The target is a CopC domain-containing protein from an Actinomycetes bacterium.

Target sequence: MRKLTSSLFIVLFAASSILETNWAAAHGQFVSSNPKANSVVAKVPKLVWVEFDGNLITIADKQTNFLTVKNSKGKELSDGEAFVSGARVSVNIKDRGANGKIKVSWRIVSEDGHPVSSYLTFTVRK

Starting antibody Fv, with VH and VL each numbered sequentially: VH: QVQLVQSGAEVKKPGASVKVSCKAFGYTFTDYSTHWVRQAPGQGLEWVGWIIPDDGTTNYAQKFQGRVTMTRDTSISTAYMELSRLRSDDTAVYYCARGGELFDYFEIWGQGTMVTVSS VL: DIQMTQSPSSVSASVGDRVTIACRASESLSNERNWYQQRPGKAPQLLIYAFDTLQSGVPSRFSGSGSGTDFTLTINSLQPEDFATYYCQQDIFPPYTFGGGTKLEIK

Folding the sequences together gives this model.
């Protein structure tokens, strides 16, 4: 289970581990992002990503980790599904011309099988 | 004020469709998301979906996918929800609500539209 | 879907009482939790957003708290106008699910 060589096996064991509660070392904690939380940038980058404190669980042909990017009118700025590399979830941006405050929201599944949802904001000023 | 005014009560037969309107006053309609929430008699609140009036994009709860269509007419600041193939368990008060700028808590609610589906 | 489980389903209390209503999410969420008040025959009204922020015009006897999966609404010194049904809601990911409601009745 500690090695991620089999996504299906880990998912099954992670489902069994869902009975665990409220661990302060709970996985899926925010580490860093692009753009940085609460930053001011000239435009939305081509790629928005968020890094977590542990690897994320993926299942072939099923989206288990989500990342959305919305402007202040509620418009989704991303292009296509979010994708995962190790501890990082990423999404491509189709509308880089947005201005003002931007919300990045996620729902991810860490190695311990617990889904975690949170968000950050940044501002486009141009 | 800021308010949302909905169309009047509707009585429909099973299999029919209903279209409810929601007109916005006192704010820039295209600056906020518009949501639809329903409440069956004596029951709780159920989110149906949203429309982004600026570009017309929508998101529907899976339960309603394929039966609900949300549209808007920005020239009259009005959102619409159409529900097709009505069943008796679609009997409810249908509310429109305005979301916040970045968040989807509902600051402003319409007065509700009772839709009764009876055989 | 994120499920919101509210308890109790109803509570009976007297004017001046302290009442606490609980809401549990099926998974850990950040601060995107809201509380609505619905008086009989009326549309819901936003009471608290971002789990502990009072909407403009809401009396200070209302407060929200919680973390992770567990959130509460507290009414200190219950008033006659507070009899209503209360709903929690999450607004981080659609569907923006509501709790089943708590009917507060005044003795």
């Amino acid at each position: 289970m500690r090695k991620l060589t089999s996504s299906l096996f880990i998912v099954l064991f992670a489902a069994s581990s869902i009975l665990e509660t409220n661990w302060a070392a709970a996985h899926g904690q925010f580490v860093s992002s692009n753009p940085k939380a609460n930053s001011v940038v000239a435009k939305v980058p081509k790629l928005v990503w968020v890094e977590f404190d542990g690897n994320l669980i993926t299942i072939a042909d099923k989206q288990t980790n989500f990342l959305t990017v919305k402007n202040s009118k509620g418009k989704e700025l991303s292009d296509g599904e979010a994708f995962v590399s190790g501890a990082r979830v990423s999404v491509n941006i189709k509308d880089r011309g947005a201005n003002g405050k931007i919300k990045v929201s996620w729902r991810i599944v860490s190695e311990d099988g617990h889904p975690v949802s949170s968000y950050l904001t940044f501002t486009v000023r141009k | 004020q800021v308010q949302l005014v909905q169309s009047g009560a509707e009585v429909k037969k099973p299999g029919a469709s209903v279209k409810v309107s929601c007109k916005a006053f006192g704010y820039t309609f295209t600056d906020y998301s518009t949501h639809w929430v329903r409440q069956a008699p004596g029951q709780g609140l159920e989110w149906v979906g949203w429309i982004i009036p600026d570009d017309g994009t929508t998101n529907y709860a899976q339960k309603f996918q394929g039966r609900v269509t949300m549209t808007r007419d920005t020239s009259i600041s009005t959102a619409y929800m159409e529900l097709s193939r009505l069943r008796s368990d679609d009997t409810a008060v249908y509310y429109c609500a305005r979301g916040g700028e970045l968040f989807d808590y509902f600051e402003i609610w319409g007065q509700g539209t009772m839709v009764t589906v009876s055989s | 879907d994120i499920q919101m489980t509210q308890s109790p389903s109803s509570v009976s209390a007297s004017v001046g009482d302290r009442v606490t209503i609980a809401c549990r999410a099926s998974e850990s969420l950040s601060n995107e939790r809201n509380w609505y008040q619905q008086r009989p025959g009326k549309a819901p009204q936003l009471l608290i957003y971002a789990f502990d922020t009072l909407q403009s015009g809401v009396p200070s006897r209302f407060s929200g708290s919680g973390s992770g999966t567990d959130f509460t609404l507290t009414i200190n010194s219950l008033q006659p106008e507070d009899f209503a049904t209360y709903y929690c809601q999450q607004d981080i990911f659609p569907p923006y699910t509501f709790g089943g409601g708590t009917k507060l009745e005044i003795k």

All structures and binding effects described here are computed predictions, not measurements.

## Step 1: VH G100A

VH G100, in CDR-H3, has no stable contact with the target. With alanine in its place, predicted affinity is higher, and this variant becomes the working design. The alanine makes no steady contact either, but neighbouring VH E101 now rests against target S72. The benefit is probably indirect: alanine allows fewer backbone conformations than glycine and may steady the loop.

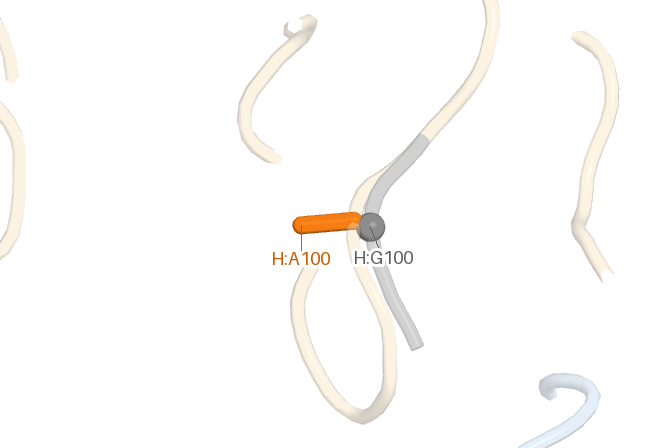
VH G100A, with the old side chain gray and the new one orange; target residues, blue in the close-ups, are too distant to appear here. These views use one predicted model apiece and draw its polar contacts as dashes; the text counts only contacts that most of the models share.

## Step 2: VH D54R and VH L102N

VH D54, in CDR-H2, forms a salt bridge with target K73, while VH L102, in CDR-H3, lies against target S72, K101 and I102. Predicted affinity is far lower for the double mutant, which is discarded. It cannot be placed reliably on the target. Arginine plausibly repels the lysine, and asparagine may give up nonpolar packing, but their effects cannot be separated.

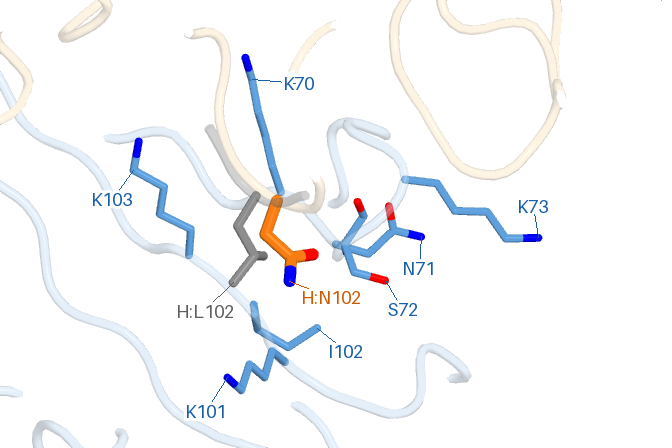
VH L102N, overlaid on the working design's pose, beside target K70 to K73 and K101 to K103.

## Step 3: VH D54N and VL F93N

These mutations neutralize the aspartate paired with target K73 and remove a CDR-L3 ring that contacts target F66, T68, S105, W106 and R107. The variant has much lower predicted affinity and is not kept. No dependable binding geometry emerges. A small amide is unlikely to cover the same surface as phenylalanine, and the lost charge may add to the cost.

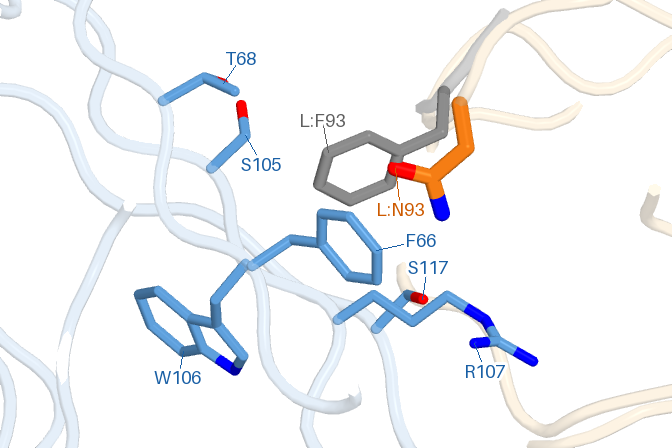
VL F93N, overlaid on the working design's pose, with target F66, T68, S105, W106, R107 and S117.

## Step 4: VH D31E and VH F103S

VH D31, in CDR-H1, also pairs with target K73, and VH F103, in CDR-H3, packs against target K103 and Y119. Mutating both lowers predicted affinity, so the working design stands. Glutamate preserves the salt bridge, serine hydrogen-bonds to target K103, and VH D55 gains a salt bridge with target K75, while VL N31 loses its hydrogen bond to target Y119. The new polar contacts probably fail to replace the aromatic packing, although neither mutation is tested alone.

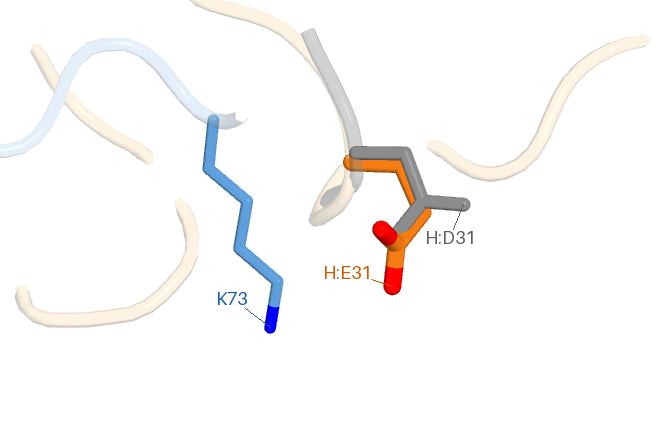
VH D31E next to target K73.

## Step 5: VH D54A and VL E32V

Two acidic residues become nonpolar: VH D54, which packs and pairs with target K73, and VL E32, in CDR-L1, which leans on target Y119. Predicted affinity is lower, and both mutations are dropped. Alanine has no lasting target contact, whereas valine still meets the tyrosine. VH L102 gains contact with target K103, but the VL N31 hydrogen bond disappears. The missing salt bridge is a likely contributor, though valine may share responsibility.

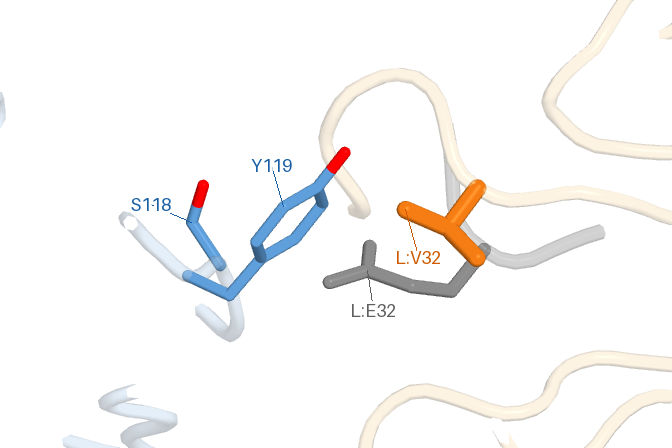
VL E32V with target S118 and Y119.

## Step 6: VH D104L and VL L29V

VH D104, in CDR-H3, forms a salt bridge with target K70, and VL L29, in CDR-L1, only grazes target S117. The pair gives lower predicted affinity and is set aside. The new VH leucine finds no steady partner, and the valine remains marginal to the interface. The cost could come from losing the charge pair, introducing an unpartnered hydrophobic group, or giving CDR-L1 less internal support.

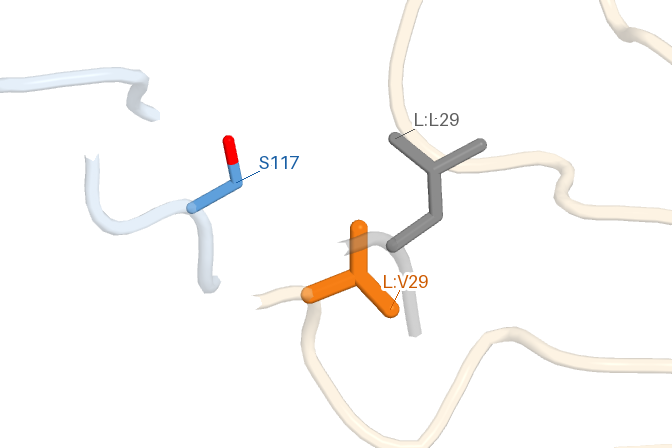
VL L29V near target S117.

## Step 7: VH S33V and VL N31F

VH S33, in CDR-H1, is just within reach of target K73, while VL N31, in CDR-L1, packs against and hydrogen-bonds to target Y119. Predicted affinity is essentially unchanged, and the working design is retained. Valine brushes target K73 and G74, and phenylalanine contacts target F9 and Y119. Elsewhere, VH L102 reaches target K103 and VL F93 leaves target F66. Added packing may offset the lost interactions.

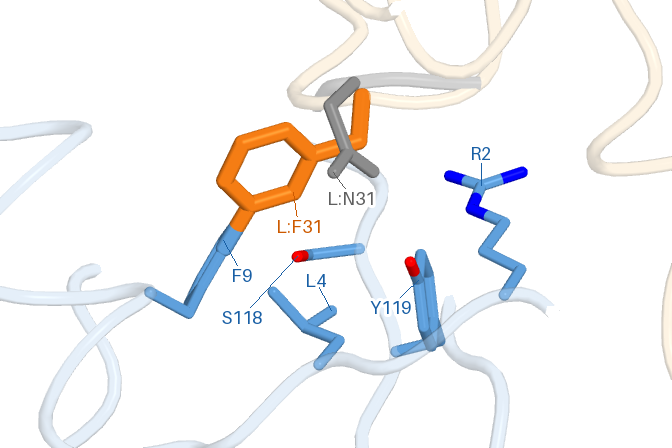
VL N31F, with the old binder overlaid on the new pose, among target R2, L4, F9, S118 and Y119.

## Step 8: VH L102F and VL F93Y

Both mutations enlarge a packing residue: VH L102 against target S72, K101 and I102, and VL F93 against the target patch that includes F66 and R107. Predicted affinity falls sharply, and neither is carried forward. The modelled complex is too uncertain to assign contacts. One or both sites may have little spare room, whether for a rigid ring or for an added hydroxyl.

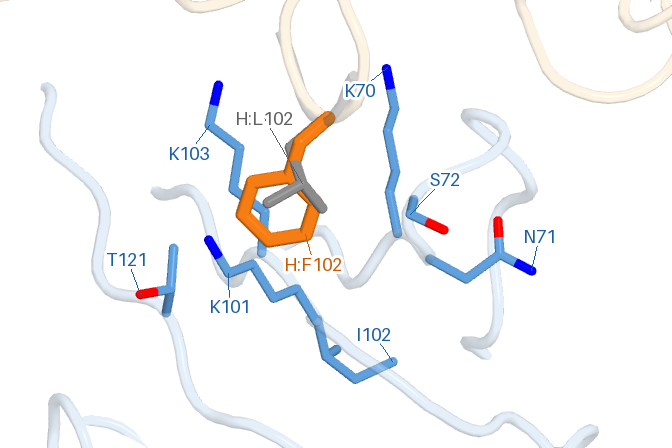
VH L102F, overlaid on the working design's pose, with target K70 to S72, K101 to K103 and T121.

## Step 9: VL Y96A

VL Y96, in CDR-L3, makes only glancing contact with target K70. Truncating it leaves predicted affinity about the same, and the tyrosine stays. Alanine has no stable target contact, and a hydrogen bond to target Y119 now comes from VL E32 instead of VL N31. The VL Y96 ring therefore seems to contribute little.

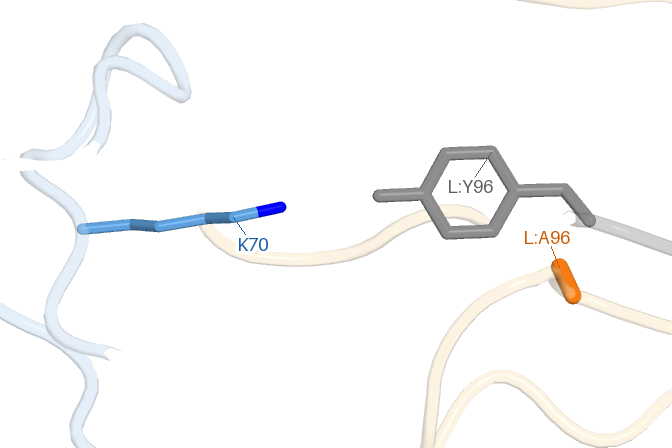
VL Y96A near target K70.

## Step 10: VH L102P

VH L102, which contacts target S72, K101 and I102, is here mutated alone. The result is a far lower predicted affinity, so leucine is kept. Proline touches target K101 and K103, but VL S28 and VL S30 lose their backbone hydrogen bonds with target S117, and VH D54 stops packing against target K73. New contacts from VH E101 to target K73 and VL E27 to target S117 do not appear to compensate. Proline restricts the backbone and lacks an amide hydrogen, so it may reshape CDR-H3 enough to disturb how VL meets the target strand.

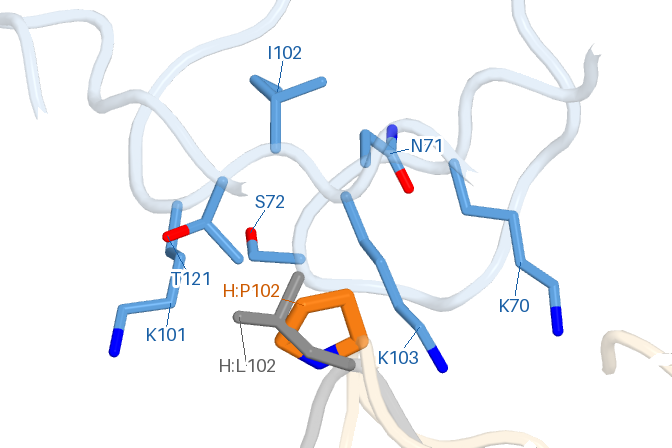
VH L102P among target K70 to S72, K101 to K103 and T121.

## Step 11: VH F103Y

This mutation adds a hydroxyl to the ring lying against target K103 and Y119. There is no appreciable change in predicted affinity, and phenylalanine remains. Tyrosine keeps the same partners, and VH L102 additionally contacts target K103. The ring appears to be the useful feature, with the hydroxyl merely tolerated.

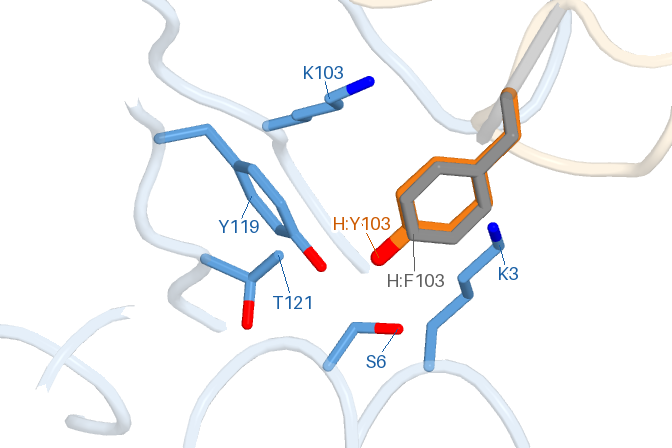
VH F103Y, with the old binder overlaid on the new pose, near target K3, S6, K103, Y119 and T121.

## Step 12: VH I52L and VL S28L

VH I52, in CDR-H2, sits against target G74, and VL S28, in CDR-L1, bonds backbone to backbone with target S117. Predicted affinity is higher, and both mutations enter the working design. VH L52 spans target G74 and K75, while VL L28 keeps the backbone bond and adds packing against target V116. VH L102 loses contact with target I102. Broader nonpolar contact probably explains the gain, but it cannot be assigned to either new leucine alone.

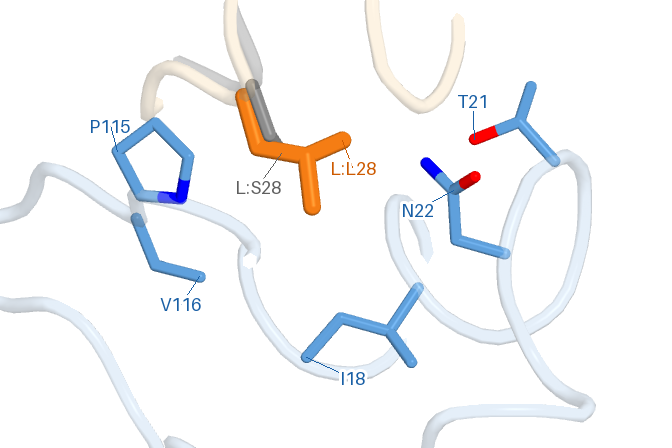
VL S28L, with the old binder overlaid on the new pose, beside target I18, T21, N22, P115 and V116.

## Step 13: VH E101N and VH F103Q

In CDR-H3, VH E101 contacts target S72, and VH F103 contacts target K103 and Y119. With amides at both positions, predicted affinity is much lower, and the variant is rejected. The binder shifts on the target; asparagine still meets target S72, but glutamine scarcely reaches target K103. As in step 4, loss of the ring is the likely cause, though removing the charge may also matter.

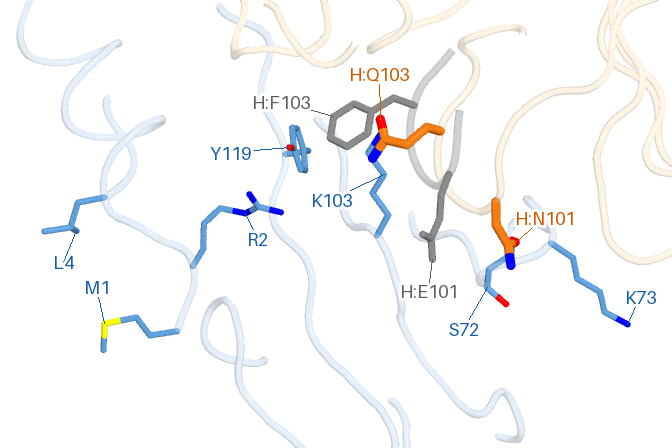
VH F103Q and VH E101N with target M1, R2, L4, S72, K73, K103 and Y119.

## Step 14: VH D104N

In the current working design, VH D104 no longer holds a steady contact with target K70 or any other target residue. Asparagine gives comparable predicted affinity and is not adopted. It likewise has no stable partner. The charge seems dispensable in this background, which cautions against attributing step 6 solely to the broken salt bridge.

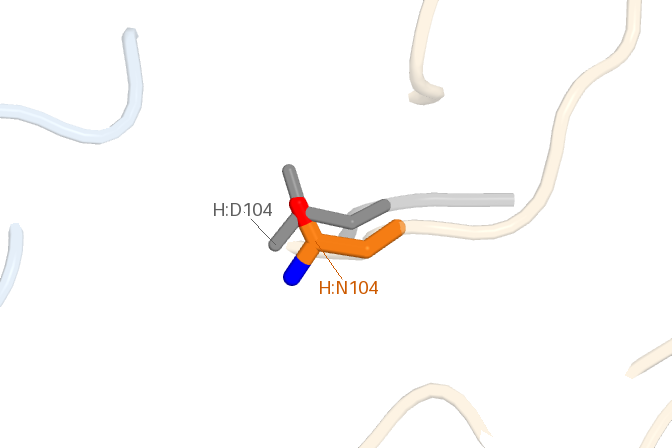
VH D104N, with no target residue near enough to be drawn.

## Step 15: VH S33L and VH G99A

VH S33 lightly touches target K73, and VH G99, in CDR-H3, has no persistent target contact. Predicted affinity stays roughly level, leaving the working design as it is. Neither new side chain engages the target further, but the binder repositions, and VH L52 trades target G74 for K73. The mutations may each be neutral, or their effects may cancel.

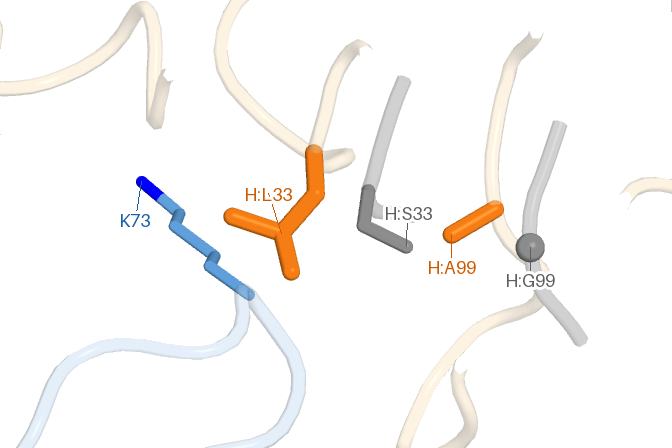
VH S33L and VH G99A with target K73.

## Step 16: VH S33L and VL L29I

VH S33L is now paired with a mutation in CDR-L1. The original VH S33 and VL L29 only skim target K73 and S117, respectively. This combination has higher predicted affinity and is kept. Both new side chains remain peripheral as the binder shifts: VH L52 moves from target G74 to K73, and VH D54 stops packing against that lysine but retains its salt bridge. These contacts do not explain the gain. Comparison with step 15 suggests a role for VL I29, perhaps in shaping its loop, but no variant isolates it.

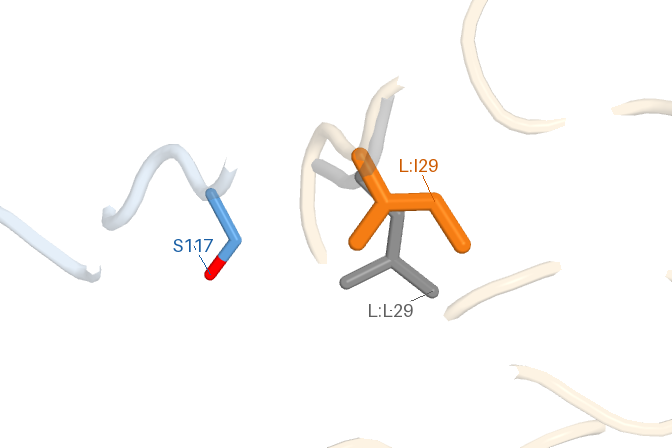
VL L29I near target S117.

## The final design and what the target favors

The best design comes from step 16 and carries VH S33L, I52L and G100A with VL S28L and L29I. Its predicted affinity is far higher than that of the starting design, and its interface is modelled with confidence.

Final sequence: VH: QVQLVQSGAEVKKPGASVKVSCKAFGYTFTDYLTHWVRQAPGQGLEWVGWILPDDGTTNYAQKFQGRVTMTRDTSISTAYMELSRLRSDDTAVYYCARGAELFDYFEIWGQGTMVTVSS VL: DIQMTQSPSSVSASVGDRVTIACRASELISNERNWYQQRPGKAPQLLIYAFDTLQSGVPSRFSGSGSGTDFTLTINSLQPEDFATYYCQQDIFPPYTFGGGTKLEIK

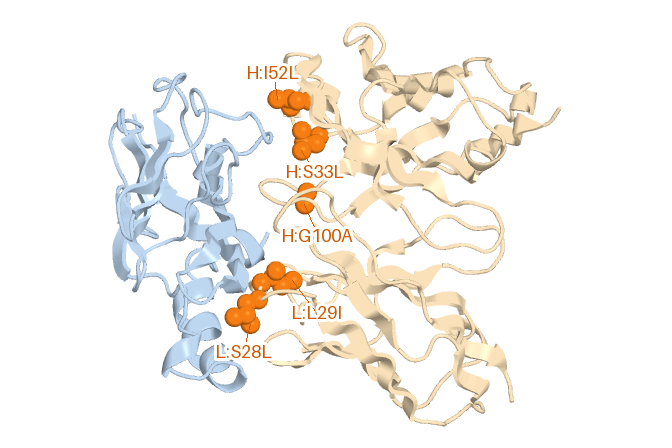
The final complex, with the target pale blue, the binder pale orange and the side chains that differ from the start as orange spheres.

The predictions favor acidic side chains at VH 31 and VH 54, facing K73 in a lysine-rich target loop, with VH L52 packed against target K73 and K75. In CDR-H3, they favor alanine over glycine at VH 100, leucine at VH 102 against target S72 and K101, and phenylalanine or tyrosine at VH 103 against target K103 and Y119. Lysine thus offers both a charged tip for pairing and a hydrocarbon stem for packing.

On the VL side, the favored arrangement bonds the backbone of positions 28 and 30 to the target strand at S117, with VL L28 covering target V116 and VL I92 lying along target S117 to Y119. VL F93 rests on target F66 and R107, while VL E27 and VL E32 pair with target R107 and K103, respectively. Most of these preferences rest on paired mutations or modelled contacts alone.

The predictions argue most directly against proline at VH 102. Predicted affinity is also lower in every paired variant that otherwise replaces this leucine, removes the VH 54 acid, puts a nonaromatic polar residue at VH 103, or alters VL F93, even to tyrosine.